The target was an EAL domain-containing protein from Mangrovibacter, possibly a single domain of it: MLTGYKFESIRRLNNQGIIAWEMLSTLRPNIDAEVYFSSLPQEKRISLFANQVNYALYTPCAQCYYINADSEVFLSSTMAEVIAGHNFCQPKFALELTDLCNIMQLSSVQIRKLRQRITQLQAMNIQVWADDITPGLIHFLLKEKFYFYGVKIDKYVFWELRGHQNHLNDLVRTCQKLCAKVLIEGIENYHDFLSAQLSVADYGQGYMWKPVAHSFNLRTPGE

The starting design was a 63-residue minibinder: MSLAEEVAEYLKKYAEELAKSPQGKRLLRYAKELLEDGDEEELRKGFKEIERVTRRLVREARR

The site centered on a target helix running from the basic R112, K113 and R115, through the polar Q116, T119, Q120 and Q122, to the nonpolar A123 and M124. Target loops added F88, C89, N125, K145 and Y147. The binder met this surface with its second and third helices and the loop between them. All structures and binding effects described here came from computation, not from measurement. Every mutation was in the binder, and each mutant was made from, and compared with, the best design so far.

L34E, in helix 2, reduced predicted binding. The leucine had rested against target Q116, and the mutant could not be placed reliably on the target. A charged carboxylate was probably a poor substitute for that nonpolar packing.

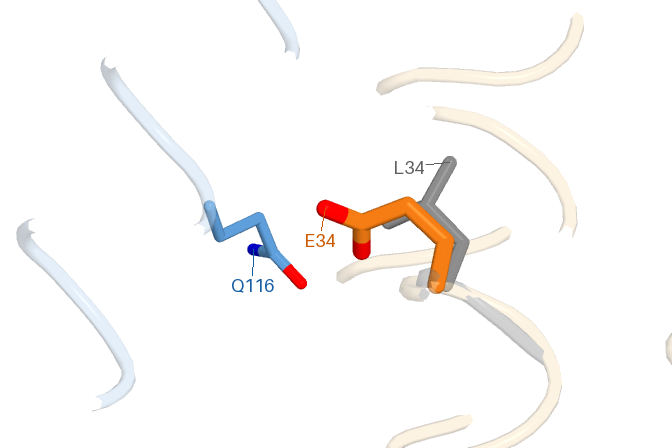
L34E near target Q116, overlaid on the earlier pose, with the old side chain gray, the new one orange and target residues blue. Only one of the repeated predictions is pictured each time, with dashes for its possible hydrogen bonds; the text counts only contacts that most of the models share.

R56Q, in helix 3, left predicted affinity about the same. The arginine had lain against target F88 and C89, whereas the glutamine hydrogen-bonded to target Q105 in a different binding pose. The new arrangement offered no clear advantage, so the starting design was kept.

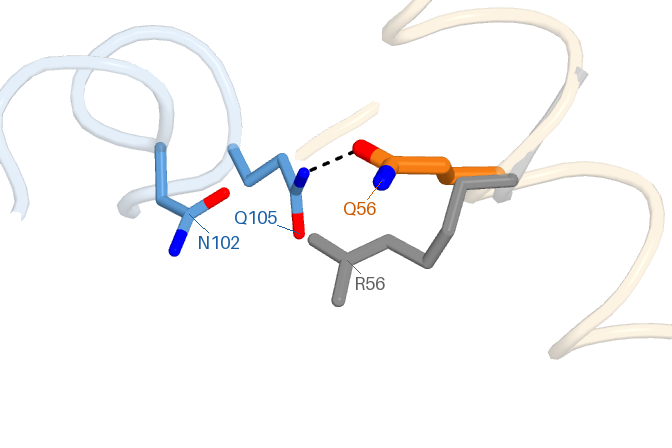
R56Q with target N102 and Q105, the old binder overlaid on the new pose.

E49Y, also in helix 3, underperformed in silico. The glutamate had hydrogen-bonded to target Q120 and touched M124. No dependable pose emerged with tyrosine, so the idea that its rigid ring was too bulky here remained an inference.

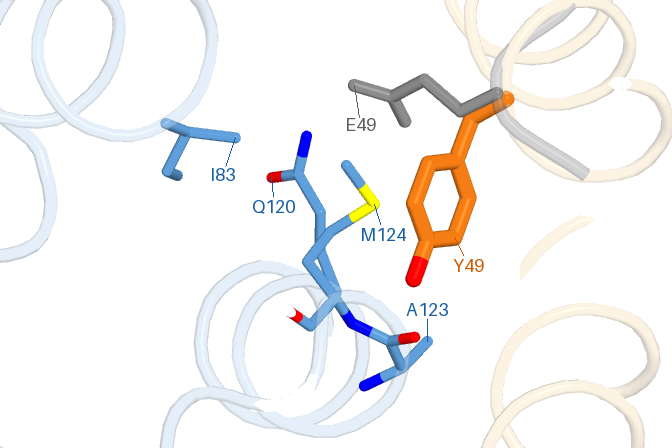
E49Y on the earlier pose, beside target I83, Q120, A123 and M124.

Q23Y+L27W was expected to be a weaker binder. In helix 2, Q23 had hydrogen-bonded to the backbone of target A123 and packed against N125, while L27 had only grazed A123. The mutant's placement was uncertain. Losing the glutamine's hydrogen bond or crowding the site with large rings could each have been responsible.

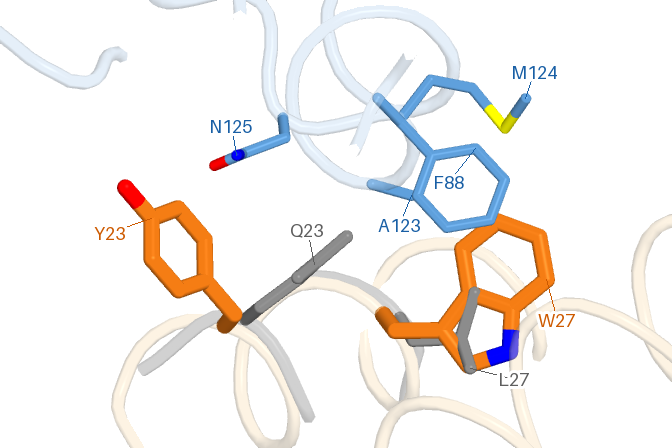
Q23Y+L27W on the earlier pose, with target F88, A123, M124 and N125.

R29K+R52K increased predicted affinity greatly and became the best design so far. In helix 2, R29 had contacted target T119 and Y147, and K29 kept only T119. In helix 3, R52 had lacked a steady partner, and K52 just brushed target F88. Elsewhere, binder E33 gained a salt bridge to target R115. Lysine keeps arginine's charge in a smaller end group, which may have let neighboring side chains settle differently. Still, the contacts hardly explained so large a gain, and neither mutation could be credited alone.

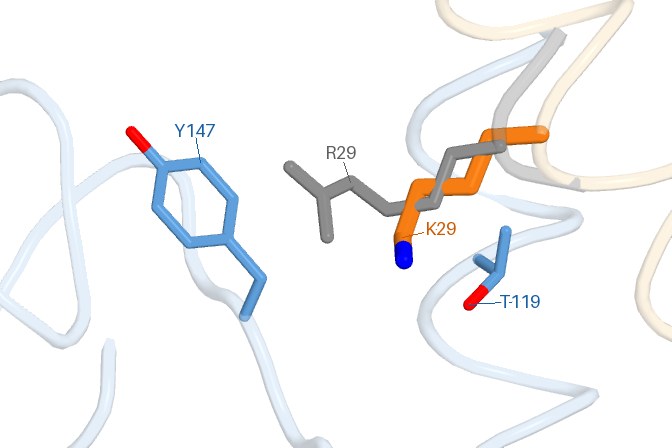
R29K with target T119 and Y147.

For E33D+R56M, the predicted effect was strongly negative. In helix 2, the shorter D33 kept a hydrogen bond to target T119 but lost its packing there and the salt bridge to R115. Binder position 56 shifted from target C89 to F88, and binder R26 lost its hydrogen bond to target N125. New contacts from binder Q23 to the target Q122 backbone and from binder Y30 to target M124 did not compensate. The missing salt bridge was a plausible cause, though this pair could not establish it.

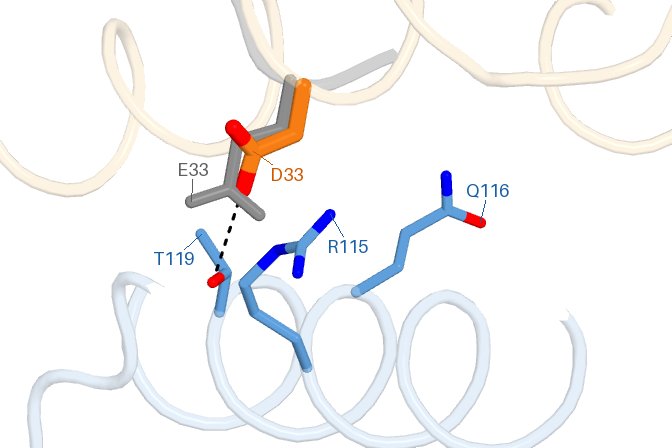
E33D with target R115, Q116 and T119.

E49I improved predicted binding and was carried forward. Isoleucine gave up the hydrogen bond to target Q120 and instead packed against both Q120 and M124. Binder L27 settled onto target A123 and binder D39 formed a salt bridge with target K113, while binder V53 lost contact with M124. Given the earlier tyrosine result, this spot seemed to suit a compact aliphatic side chain, which can cover a methionine without burying a charge.

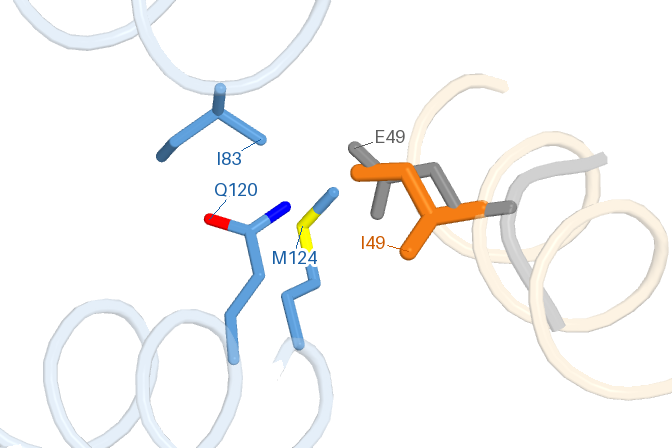
E49I with target I83, Q120 and M124.

With Y30Q+D37P, predicted affinity decreased sharply, and no reliable complex was obtained. Y30, in helix 2, had lain across target T119 and Q120 and hydrogen-bonded to Q120. D37, in the loop, had formed a salt bridge with target R115 and a backbone hydrogen bond to R112. Glutamine lacks the ring's broad surface, and proline removes the charge and constrains the backbone, so either mutation could have done the damage.

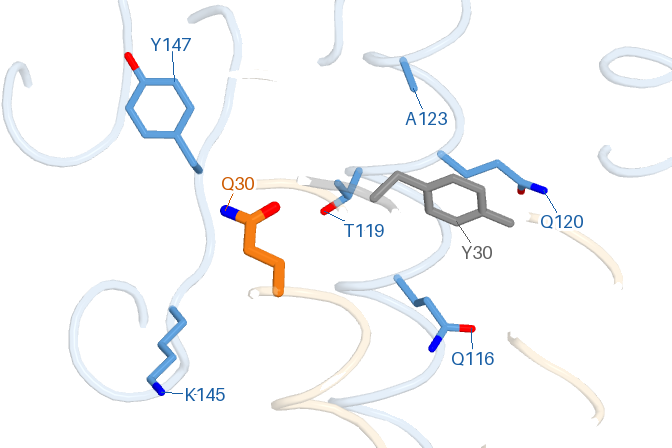
Y30Q on the earlier pose, among target Q116, T119, Q120 and A123.

Q23N underperformed badly in silico. The glutamine had hydrogen-bonded to the backbone of target A123 and to N125, and the mutant had no well-defined position on the target. Asparagine offers the same amide on a chain one carbon shorter, which suggested that reach mattered. A backbone partner has little freedom to move toward a shortened side chain.

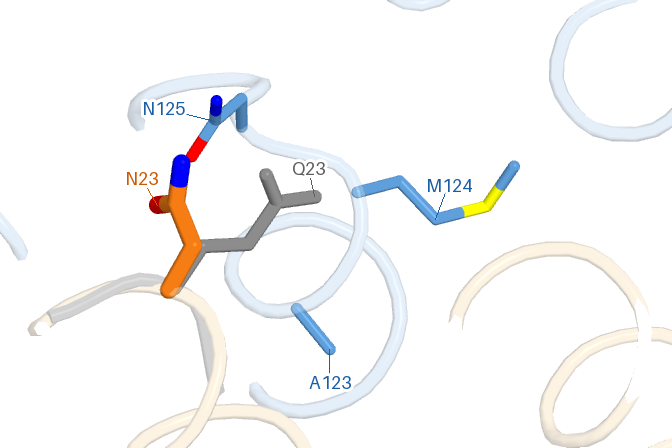
Q23N on the earlier pose, next to target A123, M124 and N125.

Q23V+E42N was expected to be a much weaker binder. Valine's side chain could not supply the hydrogen bonds of Q23, and asparagine removed the charge through which E42, in helix 3, had paired with target R112 and K113. Polar contacts at both ends of the target helix were probably lost, but the pose was unresolved and the two effects could not be separated.

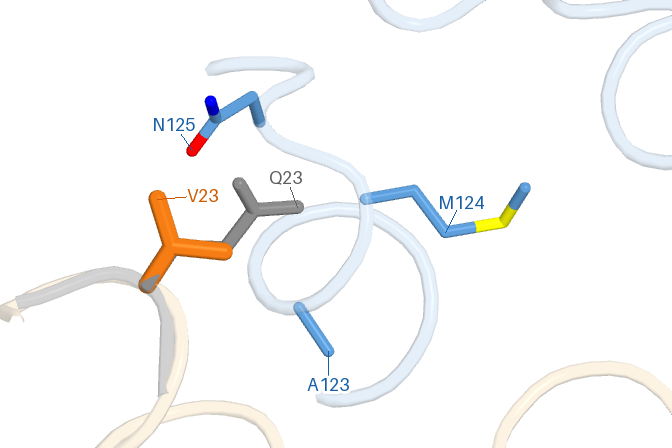
Q23V on the earlier pose, next to target A123, M124 and N125.

R26D+Y30Q greatly reduced predicted binding and gave no trustworthy pose. R26, in helix 2, had packed against target Q122 and hydrogen-bonded to its backbone and to N125. Aspartate is much shorter and cannot donate such bonds, while Y30Q again removed the ring from target T119 and Q120. Both mutants containing Y30Q fared poorly, which suggested a role for the tyrosine, although it was never changed alone.

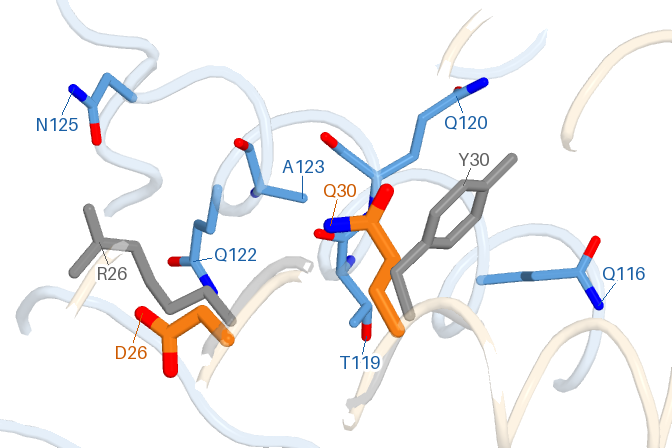
R26D+Y30Q on the earlier pose, with target Q116, T119, Q120, Q122, A123 and N125.

E33D, this time alone, had a large negative predicted effect. Glutamate had made a salt bridge to target R115 and a hydrogen bond to T119, whereas aspartate only skimmed R115, Q116 and T119. The salt bridge from binder D39 to target K113 also disappeared. Since the charge was unchanged, length was the likely issue, and this mutation could have accounted for the earlier E33D+R56M result.

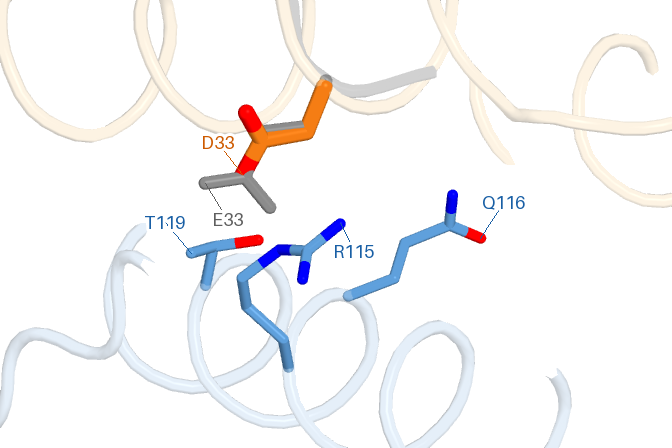
E33D alone, with target R115, Q116 and T119.

R26M outperformed the best design so far in silico and took its place. The arginine's hydrogen bonds to target Q122 and N125 gave way to methionine packing across T119, Q122, A123 and Y147. Binder K29 gained a hydrogen bond to the target K145 backbone, as did binder D37 to the target's Q116. Meanwhile, binder Q23 lost its hydrogen bond to N125, and binder D39 its salt bridge to K113. A flexible nonpolar chain apparently fitted this patch well enough to outweigh the polar contacts given up.

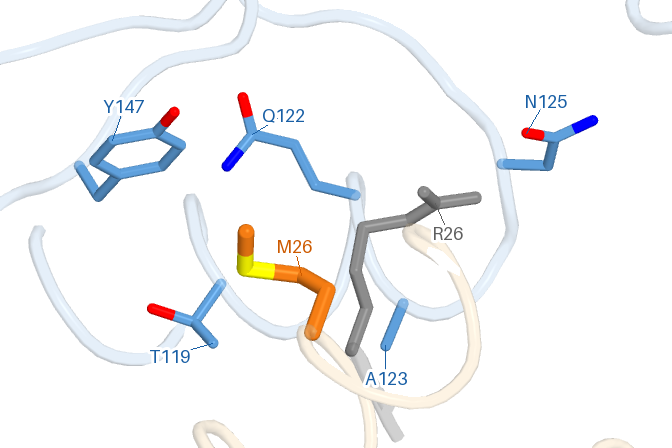
R26M with target T119, Q122, A123, N125 and Y147.

K29L+I49V decreased predicted affinity. L29 still touched target T119 but lost Y147 and the hydrogen bond to the K145 backbone. V49, one carbon smaller than isoleucine, kept target M124 but no longer reached Q120. Each shorter side chain covered less of the target, so both may have contributed.

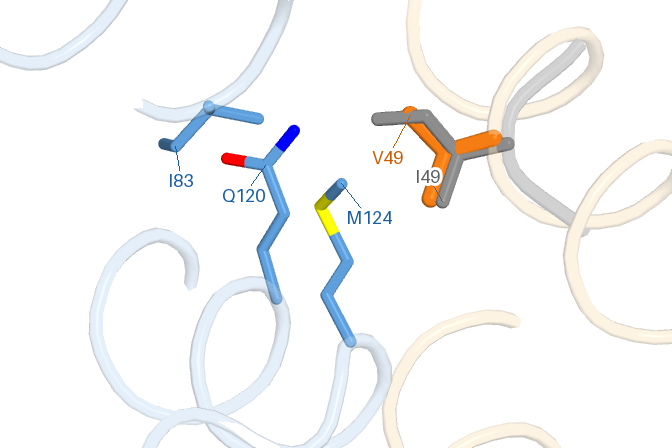
I49V with target I83, Q120 and M124.

With E33W, predicted binding was much reduced. The bulky, uncharged indole could not reproduce the glutamate's salt bridge to target R115 and probably disturbed the contact with T119, although no convincing pose was available to show this. Together with E33D, the result suggested that position 33 needed both charge and reach.

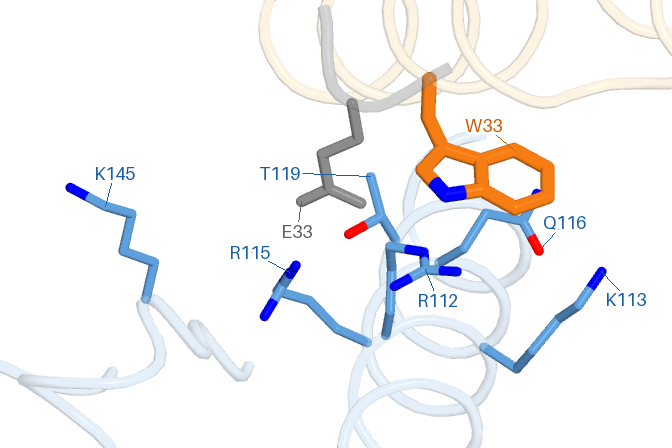
E33W with target R112, K113, R115, Q116, T119 and K145.

M26H+G38Y underperformed by a wide margin in silico, and its binding geometry was uncertain. Histidine put a rigid, polar ring where methionine had fitted against target T119, Q122, A123 and Y147. Binder G38 had made only glancing contact with target Q116, but glycine permits loop conformations that tyrosine disfavors. Either change might have explained the loss.

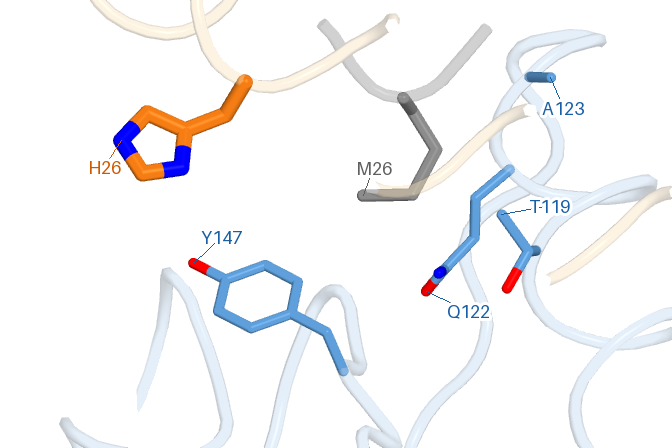
M26H on the earlier pose, with target T119, Q122, A123 and Y147.

The best design overall carried R26M+R29K+E49I+R52K: MSLAEEVAEYLKKYAEELAKSPQGKMLLKYAKELLEDGDEEELRKGFKIIEKVTRRLVREARR

It was expected to be a much stronger binder than the starting design, and its interface was predicted with confidence.

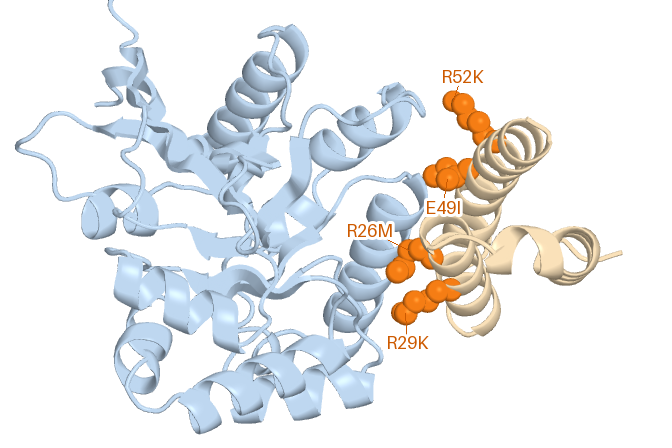
The whole final complex, with the target pale blue, the binder pale orange and the side chains that differ from the start as orange spheres.

Taken together, the predictions favored a binder whose helix 2 followed the changing chemistry of the target helix. At the basic end they favored acidic side chains: a glutamate at binder position 33, long enough to reach target R115 and T119, supported by D37 against target R112, R115 and Q116. In the middle, binder Y30 covered target T119 and Q120, K29 reached target Y147 and the K145 backbone, and a flexible, nonpolar M26 spread over target T119, Q122, A123 and Y147. At the far end, the predictions favored glutamine at position 23 for the target A123 backbone, with binder L27 packed alongside. From helix 3 they favored a mid-sized aliphatic residue at position 49 against target Q120 and M124, while binder K52, V53 and R56 gathered around target F88.

The evidence was firmest for Q23, M26, E33 and I49, each supported by single mutations, whereas the case for K29, Y30, D37 and K52 rested on paired ones. The predictions disfavored shortening the side chain at 23 or 33, even with its functional group preserved, placing a large aromatic ring at 33 or 49, and replacing the leucine at 34 with an acid.